Designing a minibinder for a putative pre-16S rRNA nuclease

How can a small helical protein cover exposed hydrophobic side chains while accommodating the charges around them? That is the problem posed by this site on a putative pre-16S rRNA nuclease from Armatimonadota. Every structure and every verdict on binding here comes from prediction, not measurement.

Target sequence: MRIAALDYGAKRVGVAVANTELGIPLPAGILPNDLEQIVNWLQRENIERVVVGAPYLMWGEKGERVQEIERFAESLSQRLGIPVELLDERLTTIEAERRLRESNARCAKRKQAVDAVAAALLLEIYLRRLGI

Starting binder, 69 residues: SKVMELRRKFRLFLYGYVAYVLYGADPAVFERYGEETLAIFESMSDEERTKGPKLSVRDMERIREVLRQ

In silico complex, binder last:
């Protein structure tokens, strides 16, 4: 099964892919936050399931960010006809590390790769939950 | 086996690349593991490639894309 993880941002989306038979996520780049471009990319990659990171507030509350991500995930699922799941980030270091890494990344090339690597880390967490 | 060695090198490539991107580690680390992963894959016969977990040519091409960056 080919699974993609999306690190959803306001302007751009980090992407990672894994084949569950190998079980190793790979950063796969950055896309504009444009539903049509994201749909086309996922179709070309033969993706069968999508995971999107969701930064819930502590105590389980949804912020405006998570509500936006939910709307995006629903639109994506409808366009692709495949499962799109949210991954709860609350007890992970992904969001804190993302902010720190962006402030500490000094090379423009590394800054551009951060979102794709974040997507790979999301995918690794998801695969671990599946026992892969 | 070559499949087990491939998987180990592939994971080392991933973590080396993560260390480079997130923590500024020496890029030579992930580059070496990426090259070794590709070399192992290219040394495998068609029979070896089909007996273990299905190894994707697309996964190898994605490593090549990262190394070209």

The binder's first helix lies across target L22, I24, P25, L26 and P27 and reaches the helical surface around target V117 and E124. Its fourth helix faces target R2 and E45. Each design makes replacements in the parent, the best binder so far, and is compared with it.

1. Problem: What do F13L and L22E do to the starting binder? Solution: The pair is predicted to be harmful. Binder F13 rests on target L26, and binder L22 on target R101 and V117; the new design has no reliable pose. Putting a charge against valine may be costly, but either replacement could be responsible.

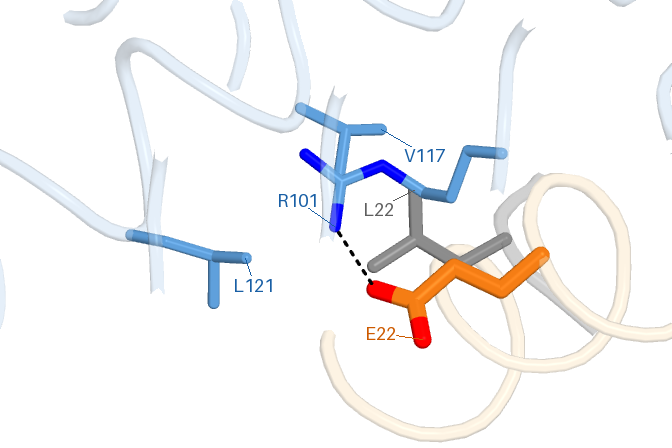
Binder L22E beside target R101, V117 and L121, with the old side chain gray, the new one orange and target residues blue. Here and below, any dashes link polar atoms that lie close in one sampled model; the text counts only contacts that most of the models share.

2. Problem: How do Y23D and R62I fare? Solution: The predicted effect is negative. Binder Y23 only grazes target E97 and R110, whereas R62, in the fourth helix, touches target L26 and A28 and forms a salt bridge with E45. The design cannot be placed confidently, leaving the cause open.

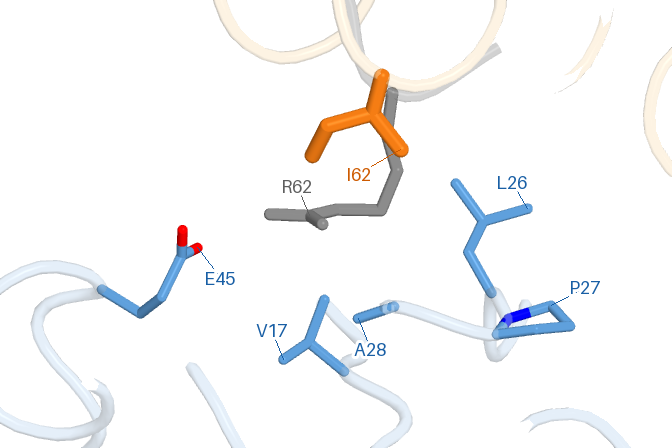
R62I overlaid on the parent's pose, near target L26, A28 and E45.

3. Problem: What follows from Y17F with R58H? Solution: This combination is predicted to be harmful. In the parent, Y17 lies against target P27 and V117, and R58 pairs with target E45. No dependable pose emerges, but shorter, mostly neutral histidine could forfeit that salt bridge, and the lost tyrosine hydroxyl may also matter.

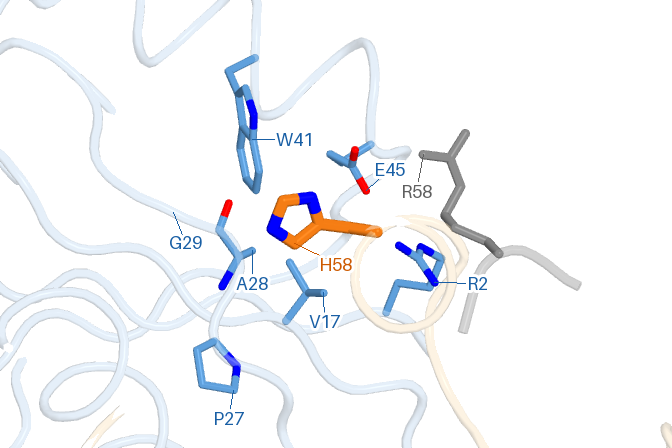
R58H overlaid on the parent's pose, near target R2, W41 and E45.

4. Problem: What does F10L do in the first helix? Solution: It is predicted to be very helpful, and this design becomes the parent. Phenylalanine touches target L22, I24 and L26; leucine keeps I24 and L26. Nearby, binder R7 stops leaning on target L22 and gains a hydrogen bond to the backbone of target E21. A smaller hydrophobic side chain may let the helix settle better against this loop.

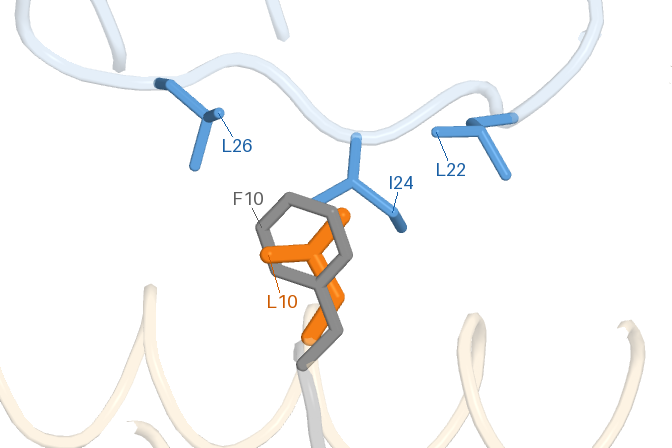
F10L beside target L22, I24 and L26.

5. Problem: What is the effect of R7E with V18A? Solution: The predicted effect is negative. Binder E7 still touches the target loop but lacks arginine's hydrogen bond to the E21 backbone. Binder A18 scarcely reaches target V117, where valine meets both V117 and L121. Either loss could explain the result.

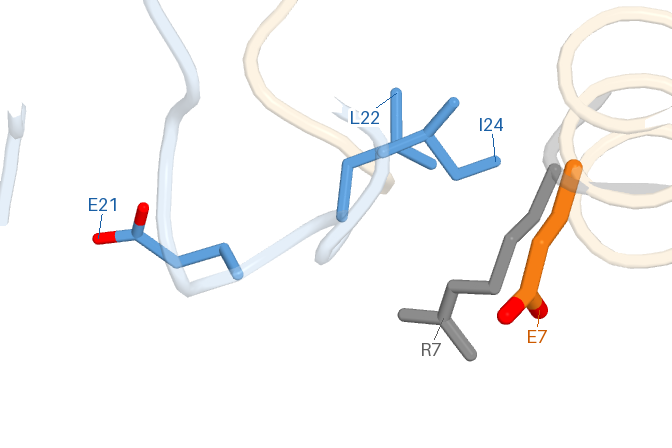
R7E beside target E21, L22 and I24.

6. Problem: How does P53I, in a binder loop, compare? Solution: It is predicted to be harmless but brings no gain, so the parent stays. Proline and isoleucine both contact target E21, suggesting that either nonpolar shape serves. An added contact between binder D59 and target L26 makes no evident difference.

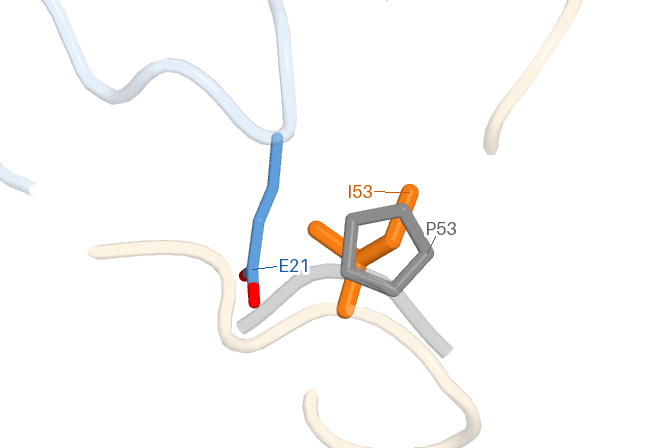
P53I beside target E21.

7. Problem: What happens with D59R in the fourth helix? Solution: The predicted effect is strongly negative. Binder D59 forms a salt bridge with target R2, and the new design finds no convincing pose. Reversing the charge probably turns attraction into repulsion, while also adding bulk.

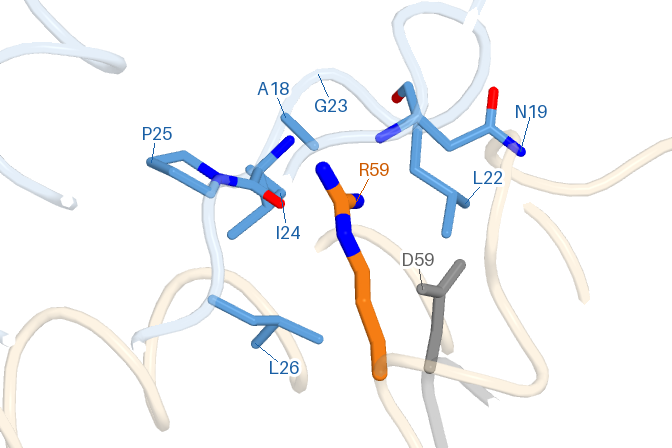
D59R overlaid on the parent's pose, near target N19, L22 and L26.

8. Problem: How does F13D fare in the first helix? Solution: It is predicted to be very harmful. The parent's phenylalanine covers target L26; with aspartate, the binder's placement becomes uncertain. A small, charged group that prefers water is probably a poor partner for that leucine.

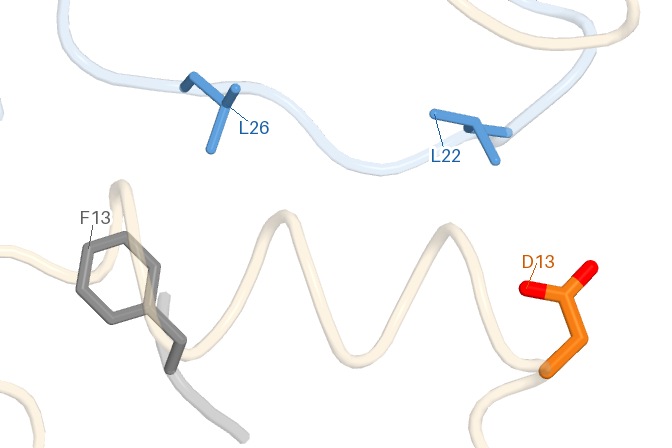
F13D overlaid on the parent's pose, near target L22 and L26.

9. Problem: What do L14K and Y23I do together? Solution: Their predicted effect is negative. Binder K14 keeps leucine's contacts with target I24 and P25, adding L26 and a salt bridge to E124, while binder I23 just brushes target R110. Binder Y15 and V18 lose their packing against target E124 and L121, respectively. Those losses, or partial burial of lysine's charge, may outweigh the bridge, though Y23I could contribute.

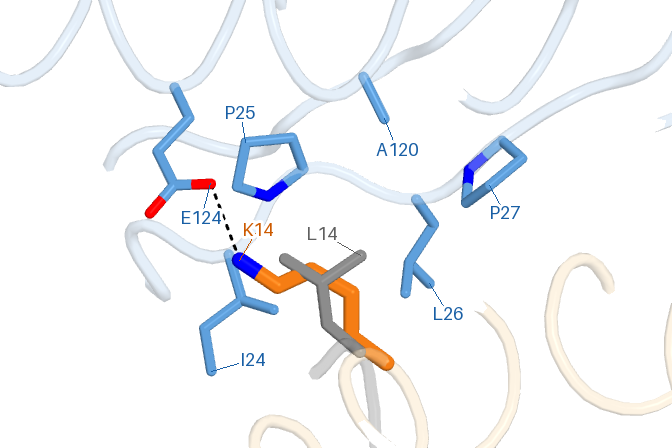
L14K beside target I24, P25, L26 and E124.

10. Problem: What comes of L10W with Y17W? Solution: The pair is predicted to be very harmful. Binder L10 sits on target I24 and L26, and Y17 on target P27 and V117. The design has no trustworthy pose. Crowding at position 10 would fit the preference for leucine over phenylalanine, but neither tryptophan is tested alone.

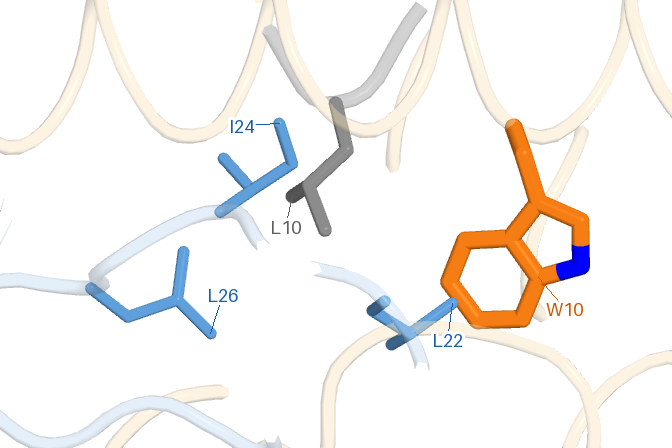
L10W overlaid on the parent's pose, near target L22, I24 and L26.

11. Problem: How do L6F and R62K compare with the parent? Solution: They are predicted to be helpful, and both carry forward. Binder L6 has no steady target contact, whereas F6 reaches target L22. Binder K62 keeps the salt bridge to target E45 and contact with A28, trades L26 for V17, and remains near the like-charged R2. Extra hydrophobic cover on the loop is a plausible benefit, but the credit cannot be divided.

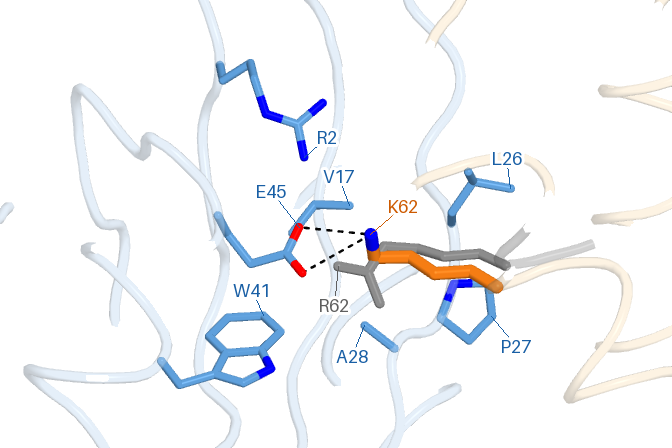
R62K beside target R2, V17, L26, A28 and E45.

12. Problem: What follows from P53D with D59E? Solution: The predicted effect is strongly negative. Binder P53 rests against target E21 and L22; D53 gains a backbone hydrogen bond to E21 but brings like charges together. Binder E59 retains the salt bridge to target R2, while binder K54 loses its backbone hydrogen bond to target N19. Repulsion and a disturbed binder loop may be responsible, as may glutamate's extra length.

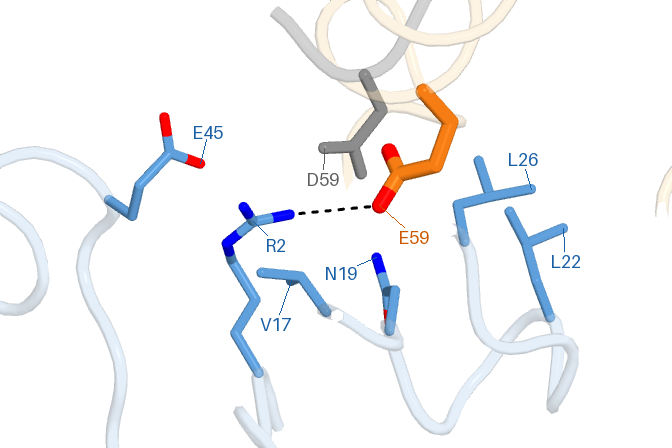
D59E beside target R2, N19, L22 and L26.

13. Problem: What does K62I do? Solution: It is predicted to be harmless, with no advantage, so lysine stays. Isoleucine gives up the salt bridge to target E45, but removes a positive charge near target R2 and lies against L26 and A28. These changes may cancel. This points toward Y23D as the trouble in design 2, although the parents differ.

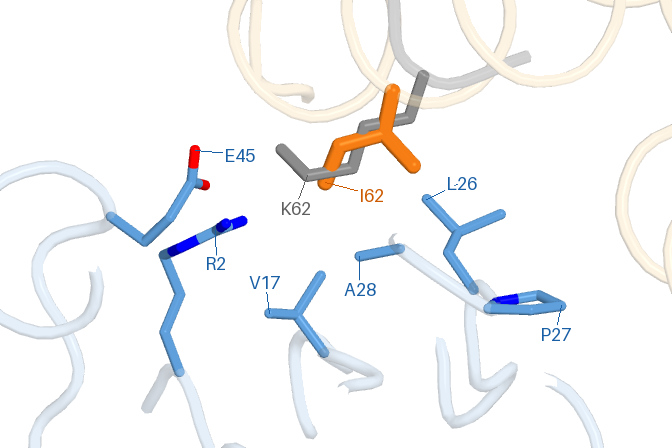
K62I beside target R2, L26, A28 and E45.

14. Problem: What is the effect of L14Y with K51Q? Solution: The predicted effect is positive, making this the new parent. Like leucine, binder Y14 touches target I24 and P25; it leaves P27, reaches A120 and E124, and hydrogen-bonds to E124. Binder L22 also gains a backbone hydrogen bond to target R101. Binder loop position 51 has no steady contact before or after, so tyrosine's nonpolar ring and polar tip offer the likelier, though unproven, explanation.

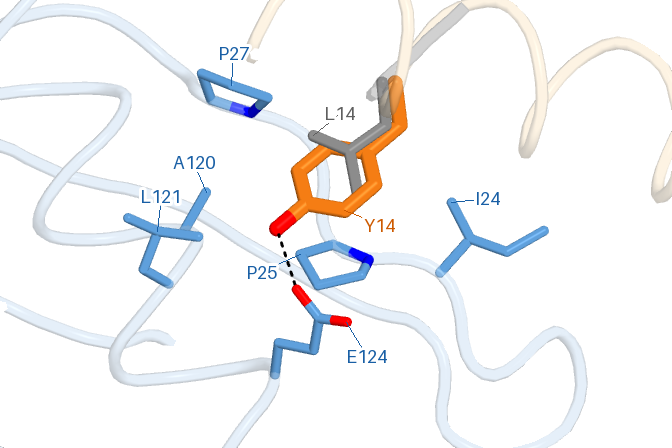
L14Y beside target I24, P25, A120 and E124.

15. Problem: How does L10F fare in this parent? Solution: It is predicted to be very harmful. Leucine now touches only target I24, and phenylalanine adds L22 and L26. However, binder L22 loses its backbone hydrogen bond to target R101, and binder D59 leaves target L26. As design 4 suggests, the ring may shift the binder unfavorably despite touching more of the target itself.

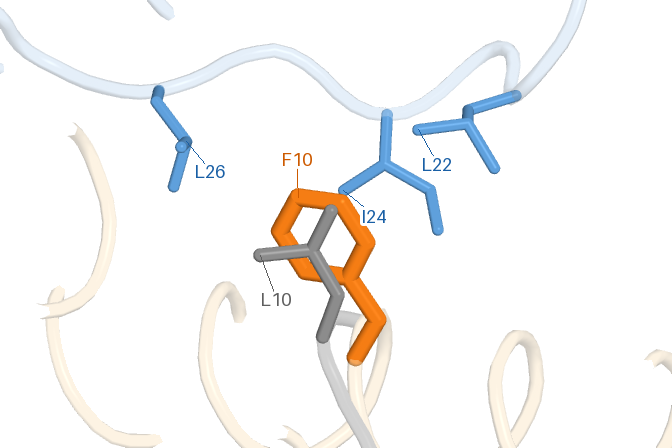
L10F beside target L22, I24 and L26.

16. Problem: What happens with Y15L in the first helix? Solution: The predicted effect is neutral, and the parent is kept. Binder Y15 only skims target E124, and leucine makes no lasting contact, so there seems little to lose here.

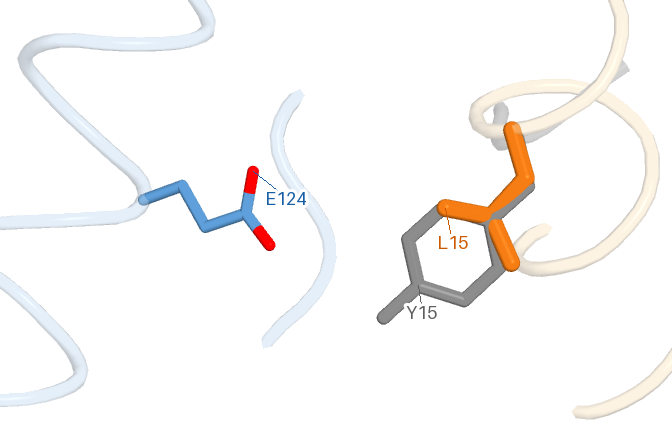
Y15L beside target E124.

17. Problem: What comes of Y14D with K54E? Solution: Together they are predicted to be very harmful. Binder Y14 spans target I24, P25, A120 and E124, and loop residue K54 bonds through its backbone to target N19. No reliable pose results. Aspartate probably sacrifices the ring's packing and repels target E124, while binder E54 may repel target E21.

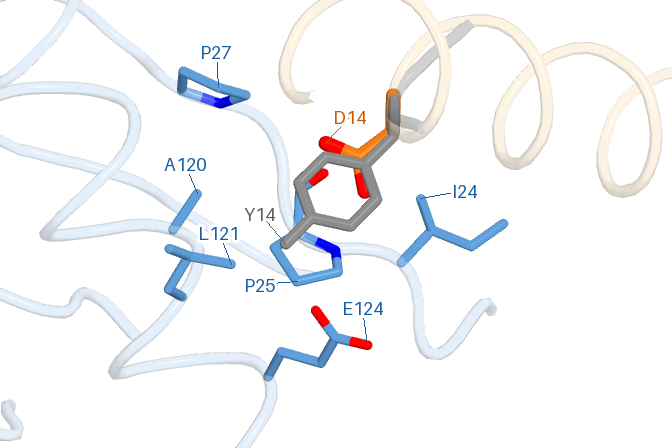
Y14D overlaid on the parent's pose, near target I24, P25, A120 and E124.

The best overall is design 14, which carries L6F, F10L, L14Y, K51Q and R62K. Its interface is modelled confidently, and its predicted binding is far better than the starting binder's.

Final sequence: SKVMEFRRKLRLFYYGYVAYVLYGADPAVFERYGEETLAIFESMSDEERTQGPKLSVRDMEKIREVLRQ

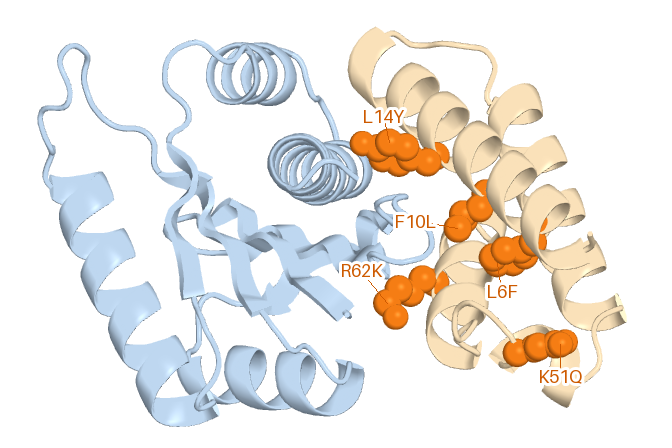
The final complex, with the target pale blue, the binder pale orange and side chains that differ from the start as orange spheres.

For this target, the predictions favor a first helix with well-fitted hydrophobic side chains over target L22 to P27. The clearest preferences are leucine over phenylalanine at binder position 10 and phenylalanine over aspartate at 13. Paired replacements also support phenylalanine at 6 and tyrosine at 14, whose hydroxyl can reach target E124. Binder Y17, V18, V21 and L22 extend the nonpolar cover around target V117.

In the fourth helix, the predictions favor keeping D59 opposite target R2 and, less certainly, R58 opposite target E45. Binder positions 15, 53 and 62 tolerate the nonpolar replacements tried singly. The features to avoid are large rings at 10, aspartate at 13 and arginine at 59 and, on evidence from pairs alone, charge at 14 or acidic side chains near target E21.